# Reshaping a minibinder against an acyl-CoA dehydrogenase/oxidase domain protein

The surface covered by this binder is a patchwork of loops, short strands and helix ends, with nonpolar side chains lying among charged ones. It belongs to an acyl-CoA dehydrogenase/oxidase C-terminal domain-containing protein from Hyphomicrobiales.

Target sequence: MIDDPRGFGLKKPALAAAFSDDLREAVHGLAEDDFRAVLPILVEHGLLQLFVSPLEQGGYSYTGDWKSVLGCLSEIGGIDLSTARLLEGHLNVLQLVSLYGSTAQQNFVLETVQNGGMLGVWGADGREPVKLDGVEGTSAWCLSGSKRYASGAGVLRAALVPISQKDGPMQLLLLPVDDPSRVDLSSWHYRGMQRTASGTYSFENLTVGPEAFVGQPDCYRLEPWFVGGIWRCAAAQLGAIEAIVKIIAWELNDNGRAEHPLQRARIGRAIMQARTARLWIEDAAQRVETTRPNADADEIAQTVALSAYSRLVTEEAAMSVIDLAERALGLGSFENSHPVERLTRDLAVYIRQANPDAVLLQHGRVLASSL

Starting minibinder, 67 residues: MMYRLSDNEKLYTIPQDKEQTGEYSVTLQLERTDKKTGKSKYYYVIVPFKNKEEMEAFLEAVAEALK

This is the structural model for those sequences.
Amino acid sequence: MIDDPRGFGLKKPALAAAFSDDLREAVHGLAEDDFRAVLPILVEHGLLQLFVSPLEQGGYSYTGDWKSVLGCLSEIGGIDLSTARLLEGHLNVLQLVSLYGSTAQQNFVLETVQNGGMLGVWGADGREPVKLDGVEGTSAWCLSGSKRYASGAGVLRAALVPISQKDGPMQLLLLPVDDPSRVDLSSWHYRGMQRTASGTYSFENLTVGPEAFVGQPDCYRLEPWFVGGIWRCAAAQLGAIEAIVKIIAWELNDNGRAEHPLQRARIGRAIMQARTARLWIEDAAQRVETTRPNADADEIAQTVALSAYSRLVTEEAAMSVIDLAERALGLGSFENSHPVERLTRDLAVYIRQANPDAVLLQHGRVLASSL
Amino acid sequence: MMYRLSDNEKLYTIPQDKEQTGEYSVTLQLERTDKKTGKSKYYYVIVPFKNKEEMEAFLEAVAEALK
């Protein structure tokens, strides 16, 4: 009771305690880059189909309300950020295929998750961009190029692959990606997020049919769903932020140092930061998941802008909480076996997303024009 | 399906089918390559259909017309 992490006044657990305990135990004993050993835990506890409801006539509905998804991603993020990142991509596929996929694609996704297969979205092109060339006189297409920063390469069963054409529409494909000869994991040399299995996947000489195409041209970019990845990633990061704050408070109480005025101040500031990020992320999640695509353009633009700002608020909260943890716990916070060490190291990497200053400037202009 | 309309124009037919919502369409995508630069531009229209049978008949008619 004294050291109950939930005594923080935060939400009740969204996931079964048995799953969370199994995940904590597994990641404690695993190499930092070993996701293959984590996936069976997700499968055993039904995480891959948690937000999928099969339909009688075929296909499925995506049942991921924003509260449940936020709770899921944040609880996992407080245990292992790489696992939360991979699950975020999986949930993104479930939502996008429910919105835009054919019945056959929905059946494929349903069968994949029922058979323990994980899914993801690979948006970043490698050195040679992925290209899509029709084969004359056939219904076949030949791909070339590669995706990089492909989270889950070598582990995912299938991926959504957005393919941009110069001055043309972006096409979204659903592709099996379970060919290990196409995987190169040698490129991720960063100090955190190592368990994401982020590598390069080659599409060179892959032939596909029209059944691979998901939705209409440019559907992947449609708002508000395109920006949904921002709040989901921030939800995972929030889990780590809140876990770090709980560790600070718990350790300082346990060693009798929480009564020191400066440590009490640090605990207070850390709570403020975690609460601030949570409020922004909950607002962004609600706005994104309840704004209709046919809402007027100003409403969609505001939803996109506030969601983008939730990322910036979360980034600032994360940097502040990492600093507070290091000051409050001292050199011990850098000990390899200390529970905060991996969380801070992973979080510091995960929040480094592209162009935060451009995001601030662009959306500040949008929001200012509506004052 | 890809059909070559000329030495610099390709037509693609990309069917889309959401049986559970009764939404059927074909994207007709034209790729036009600039003969001087080799760069392509893309144009497309989305043709809706009431049911799968009409969509398949359309695809067959395009194939016949462009064979």

Every structure and binding outcome described here comes from computation rather than experiment. Each candidate is made from, and compared with, the best design so far, called the baseline.

## 1. M2I + Q20H

M2I + Q20H is predicted to improve binding greatly. In the binder's first strand, I2 keeps methionine's backbone hydrogen bonds to target G137 and T138, while its branched side chain also reaches S139 and W141. In a binder loop, H20 preserves the hydrogen bond to target Q106, adds bonds to T103 and settles against Q57 and G58. Either substitution could explain the gain, and both enter the baseline.

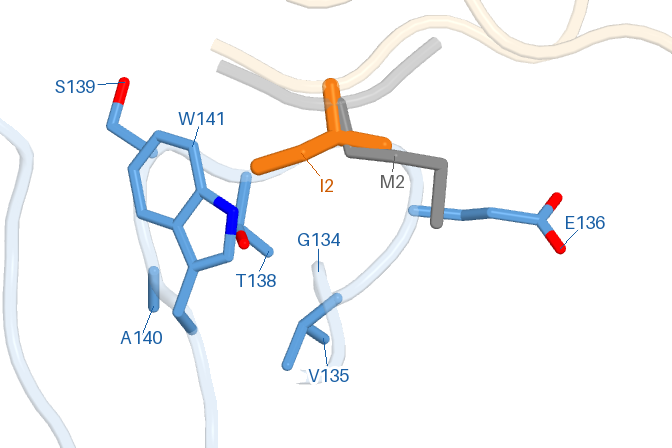
M2I near target V135, S139 and W141, with the old side chain gray, the new one orange and target residues blue. Dashes in these pictures mark polar contacts in a single prediction; a bond that most other predictions lack is treated as absent in the text.

## 2. R4Y + K41L

R4Y + K41L is computed to be strongly unfavorable. Binder R4 forms a salt bridge with target E136, which tyrosine trades for a hydrogen bond to the G134 backbone. Binder M1 and I2 also lose contacts. Fourth-strand K41 only grazes target D167, and leucine finds no lasting partner, so the missing salt bridge is the likelier cause. The baseline stands.

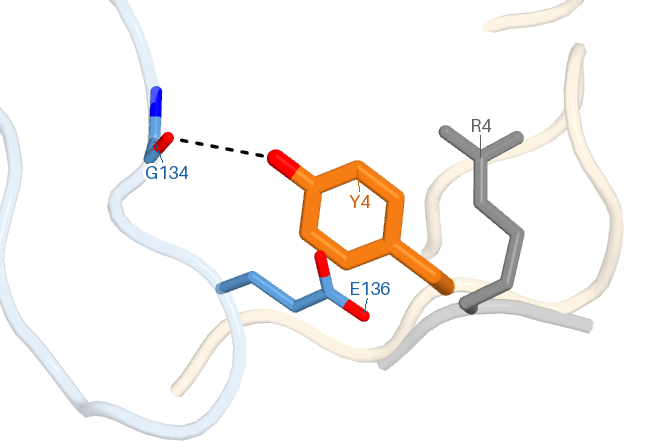
R4Y beside target G134 and E136.

## 3. K39E + I46M

The fourth-strand pair K39E + I46M is predicted to impair binding. Where lysine merely brushes target D167, glutamate pairs with target K166 but brings a like charge close to D167. Repulsion may outweigh the new salt bridge, although binder M46, which meets target Q216 as isoleucine does, could contribute. Neither is kept.

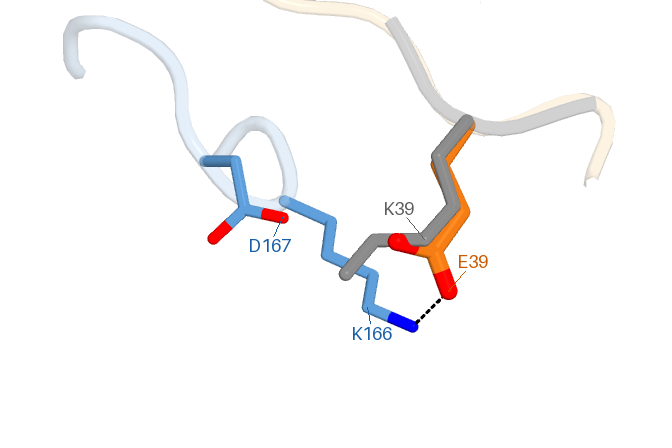
K39E beside target K166 and D167.

## 4. Q16F + Y44I

Q16F + Y44I is computed to be favorable. Second-strand position 16 gives up a hydrogen bond to the target G215 backbone and lays a ring against Y100, G101 and S102. Fourth-strand I44 contacts target P169 as well as P217, and binder K10 gains a salt bridge to target E136. Better nonpolar contact plausibly helps, and both substitutions are carried forward.

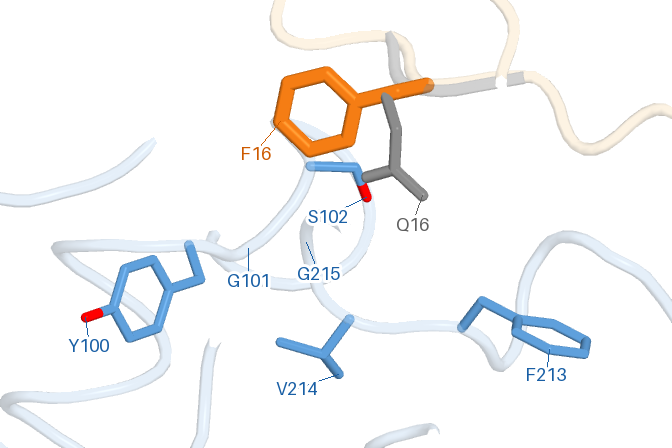
Q16F with target Y100, G101, S102 and G215.

## 5. K18L + Q29R

K18L + Q29R is predicted to impair binding severely. Second-strand position 18 only skims the target with either side chain. In the third strand, arginine rests against target P169 but forfeits glutamine's hydrogen bond to Q171. That loss may matter, as may the accompanying shift of binder F16 away from target Y100. The candidate is dropped.

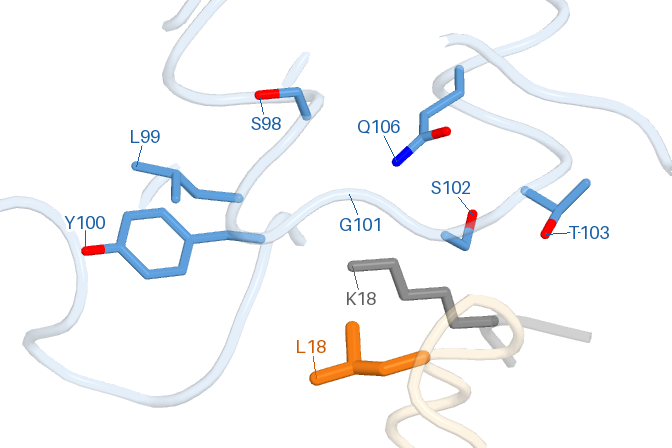
K18L near target S98 through T103 and Q106.

## 6. M1Q + K10S + Y12F

Together, M1Q + K10S + Y12F are computed to be highly unfavorable. Glutamine loses methionine's fit against target G137 through S139, and short, neutral serine cannot maintain the salt bridge to target E136. Second-strand F12 still meets target W141. A loosened hold on the E136 loop is a reasonable explanation, and the baseline is unchanged.

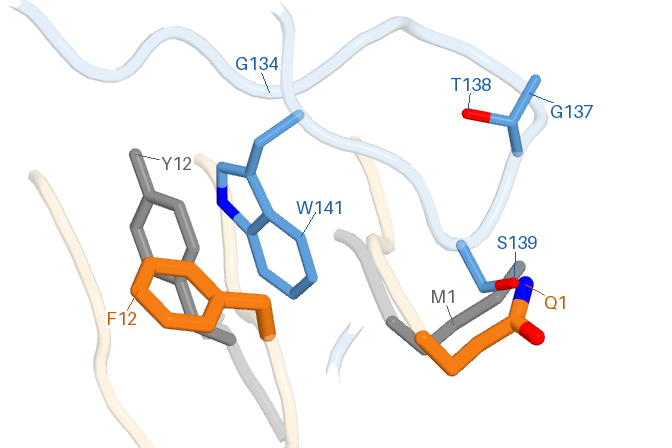
M1Q and Y12F with target G137, T138, S139 and W141.

## 7. D17V + H20Y + I46L

D17V + H20Y + I46L is predicted to impair binding. Binder V17 retains the backbone bond to target T103, and binder L46 still touches target Q216. The larger tyrosine keeps a bond to target Q106 and reaches L55, but abandons T103 and Q57 through G59. This makes position 20 the leading suspect, and all three are discarded.

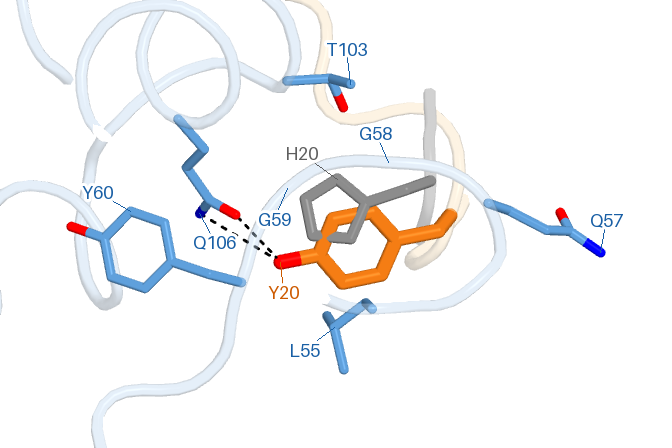
H20Y among target L55, Q57, G58, T103 and Q106.

## 8. R4F + F16Y + H20R

R4F + F16Y + H20R is computed to be unfavorable by a wide margin. Binder F4 touches target E136 but cannot pair with its charge. Binder Y16 hydrogen-bonds to the target Y100 backbone while leaving G101 and S102. Arginine at position 20 loses histidine's side-chain bonds to target T103 and Q106. Any of these losses could matter, and none of the substitutions is adopted.

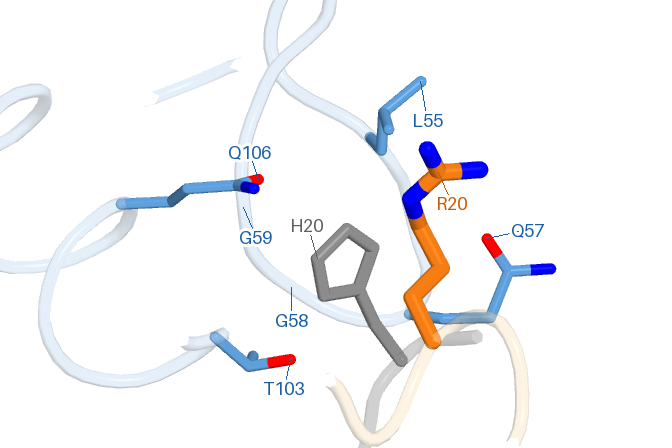
H20R near target L55, Q57, T103 and Q106.

## 9. I2M + H20S + M55L

I2M + H20S + M55L is predicted to impair binding sharply. No reliable complex emerges, so new contacts cannot explain the result. The candidate replaces both residues gained in candidate 1, which seems more consequential than altering binder M55, a helix residue without lasting target contact. The baseline holds.

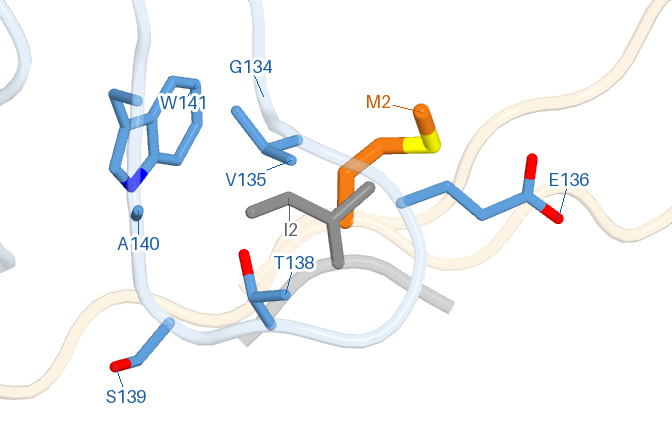
I2M with target V135, E136, S139 and W141.

## 10. M1Q + Y42A

M1Q + Y42A is computed to be very unfavorable, and the binder's placement becomes uncertain. In the baseline, M1 covers target G137 through S139, while fourth-strand Y42 lies across target D167 through P169. Alanine removes that ring, so two separate patches may be weakened at once. The pair is set aside.

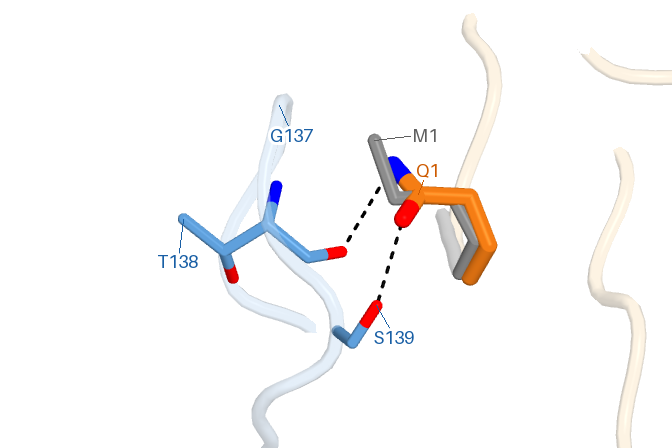
M1Q beside target G137, T138 and S139.

## 11. M1K + T27I + Q29L

M1K + T27I + Q29L is predicted to impair binding greatly, again without a trustworthy bound structure. Lysine puts a charge in place of nonpolar M1, isoleucine enlarges a third-strand residue touching target P217, and leucine cannot reproduce the hydrogen bond to target Q171. Their separate effects are unknown, and the baseline remains.

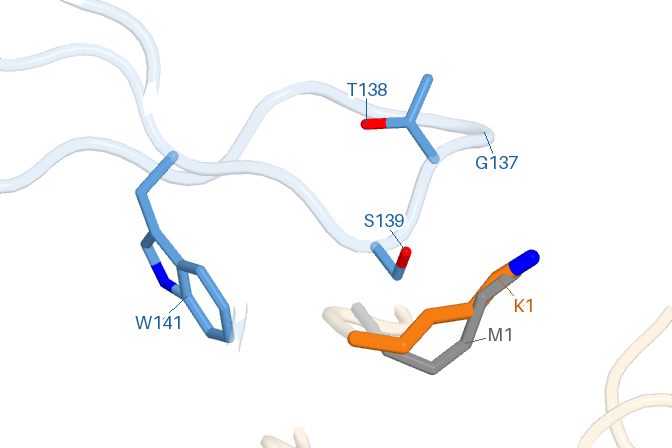
M1K near target G137, T138, S139 and W141.

## 12. I2V + R4Y

I2V + R4Y is computed to be unfavorable. The smaller valine preserves the backbone bonds but no longer reaches target S139. Tyrosine again bonds to target G134, and the salt bridges from binder positions 4 and 10 to target E136 both vanish. As in candidate 2, lost charge pairing is a plausible cause. Neither substitution is retained.

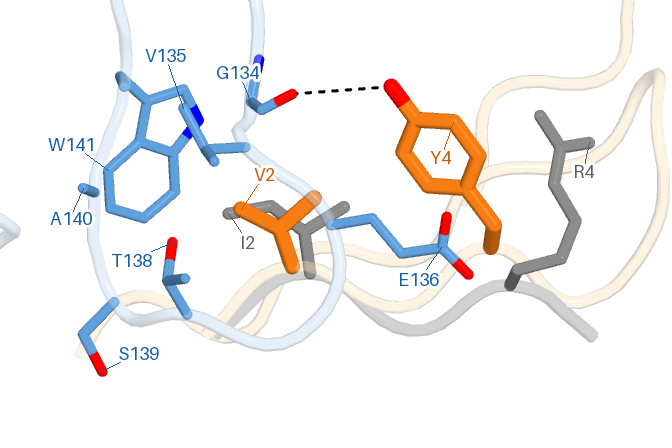
I2V and R4Y with target G134, E136, S139 and W141.

## 13. K18R + L28A + I46T

K18R + L28A + I46T is predicted to improve binding. Where lysine makes only glancing contact, arginine hydrogen-bonds to the backbone of target L99 and G101. Its guanidinium group suits the carbonyls exposed at a helix end. Third-strand position 28 stays out of steady contact, and binder T46 still meets target Q216. Arginine offers the clearest explanation, though it is not tested alone. All three join the baseline.

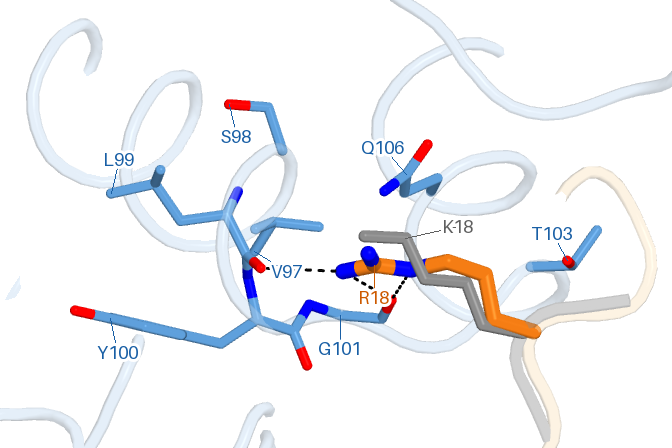
K18R near target L99, Y100 and G101.

## 14. D17S + R18Q

D17S + R18Q is computed to be strongly unfavorable. Serine keeps the backbone bond to target T103. Glutamine bonds to target G101 and T103 but lacks arginine's charge and its bond to L99. The salt bridge between binder K10 and target E136 also disappears, so the cost may extend beyond the substituted site. The baseline is retained.

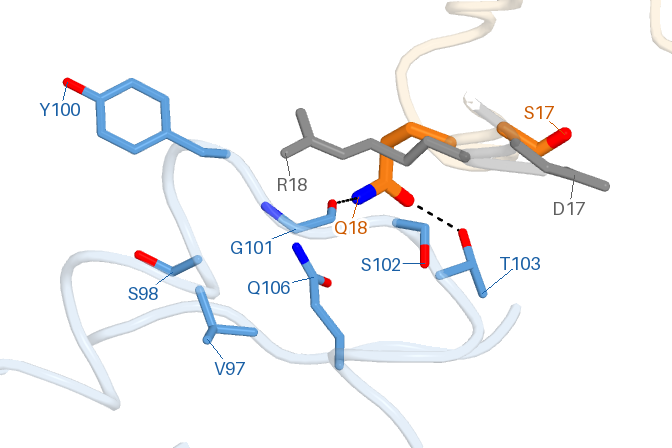
R18Q and D17S with target Y100, G101, S102 and T103.

## What this target wants from a binder

The best design is candidate 13, which carries M2I + Q16F + K18R + Q20H + L28A + Y44I + I46T. It is predicted to bind far better than the starting design, and its interface is modelled with confidence.

Final sequence: MIYRLSDNEKLYTIPFDREHTGEYSVTAQLERTDKKTGKSKYYIVTVPFKNKEEMEAFLEAVAEALK

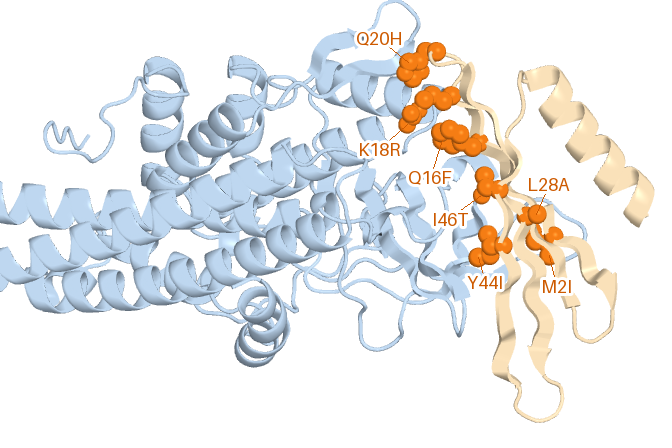
The final complex, with the target pale blue, the binder pale orange and side chains that differ from the start as orange spheres.

Around the target's E136 loop and W141, the predictions favor a binder with nonpolar M1, branched I2 and positive R4 and K10, supported by Y12 and I14. Around target L99 through Q106, they favor aromatic F16, a backbone bond from position 17, and the hydrogen-bonding side chains of R18 and H20. Binder Y42 and I44 supply nonpolar cover for target P169 and P217, while small, polar T46 is accommodated beside target Q216.

The predictions disfavor candidates that make binder position 1 polar, remove the charges facing target E136, replace binder H20 or Q29, or put an acid beside target D167. Because every candidate combines substitutions, these preferences for individual positions remain inferences.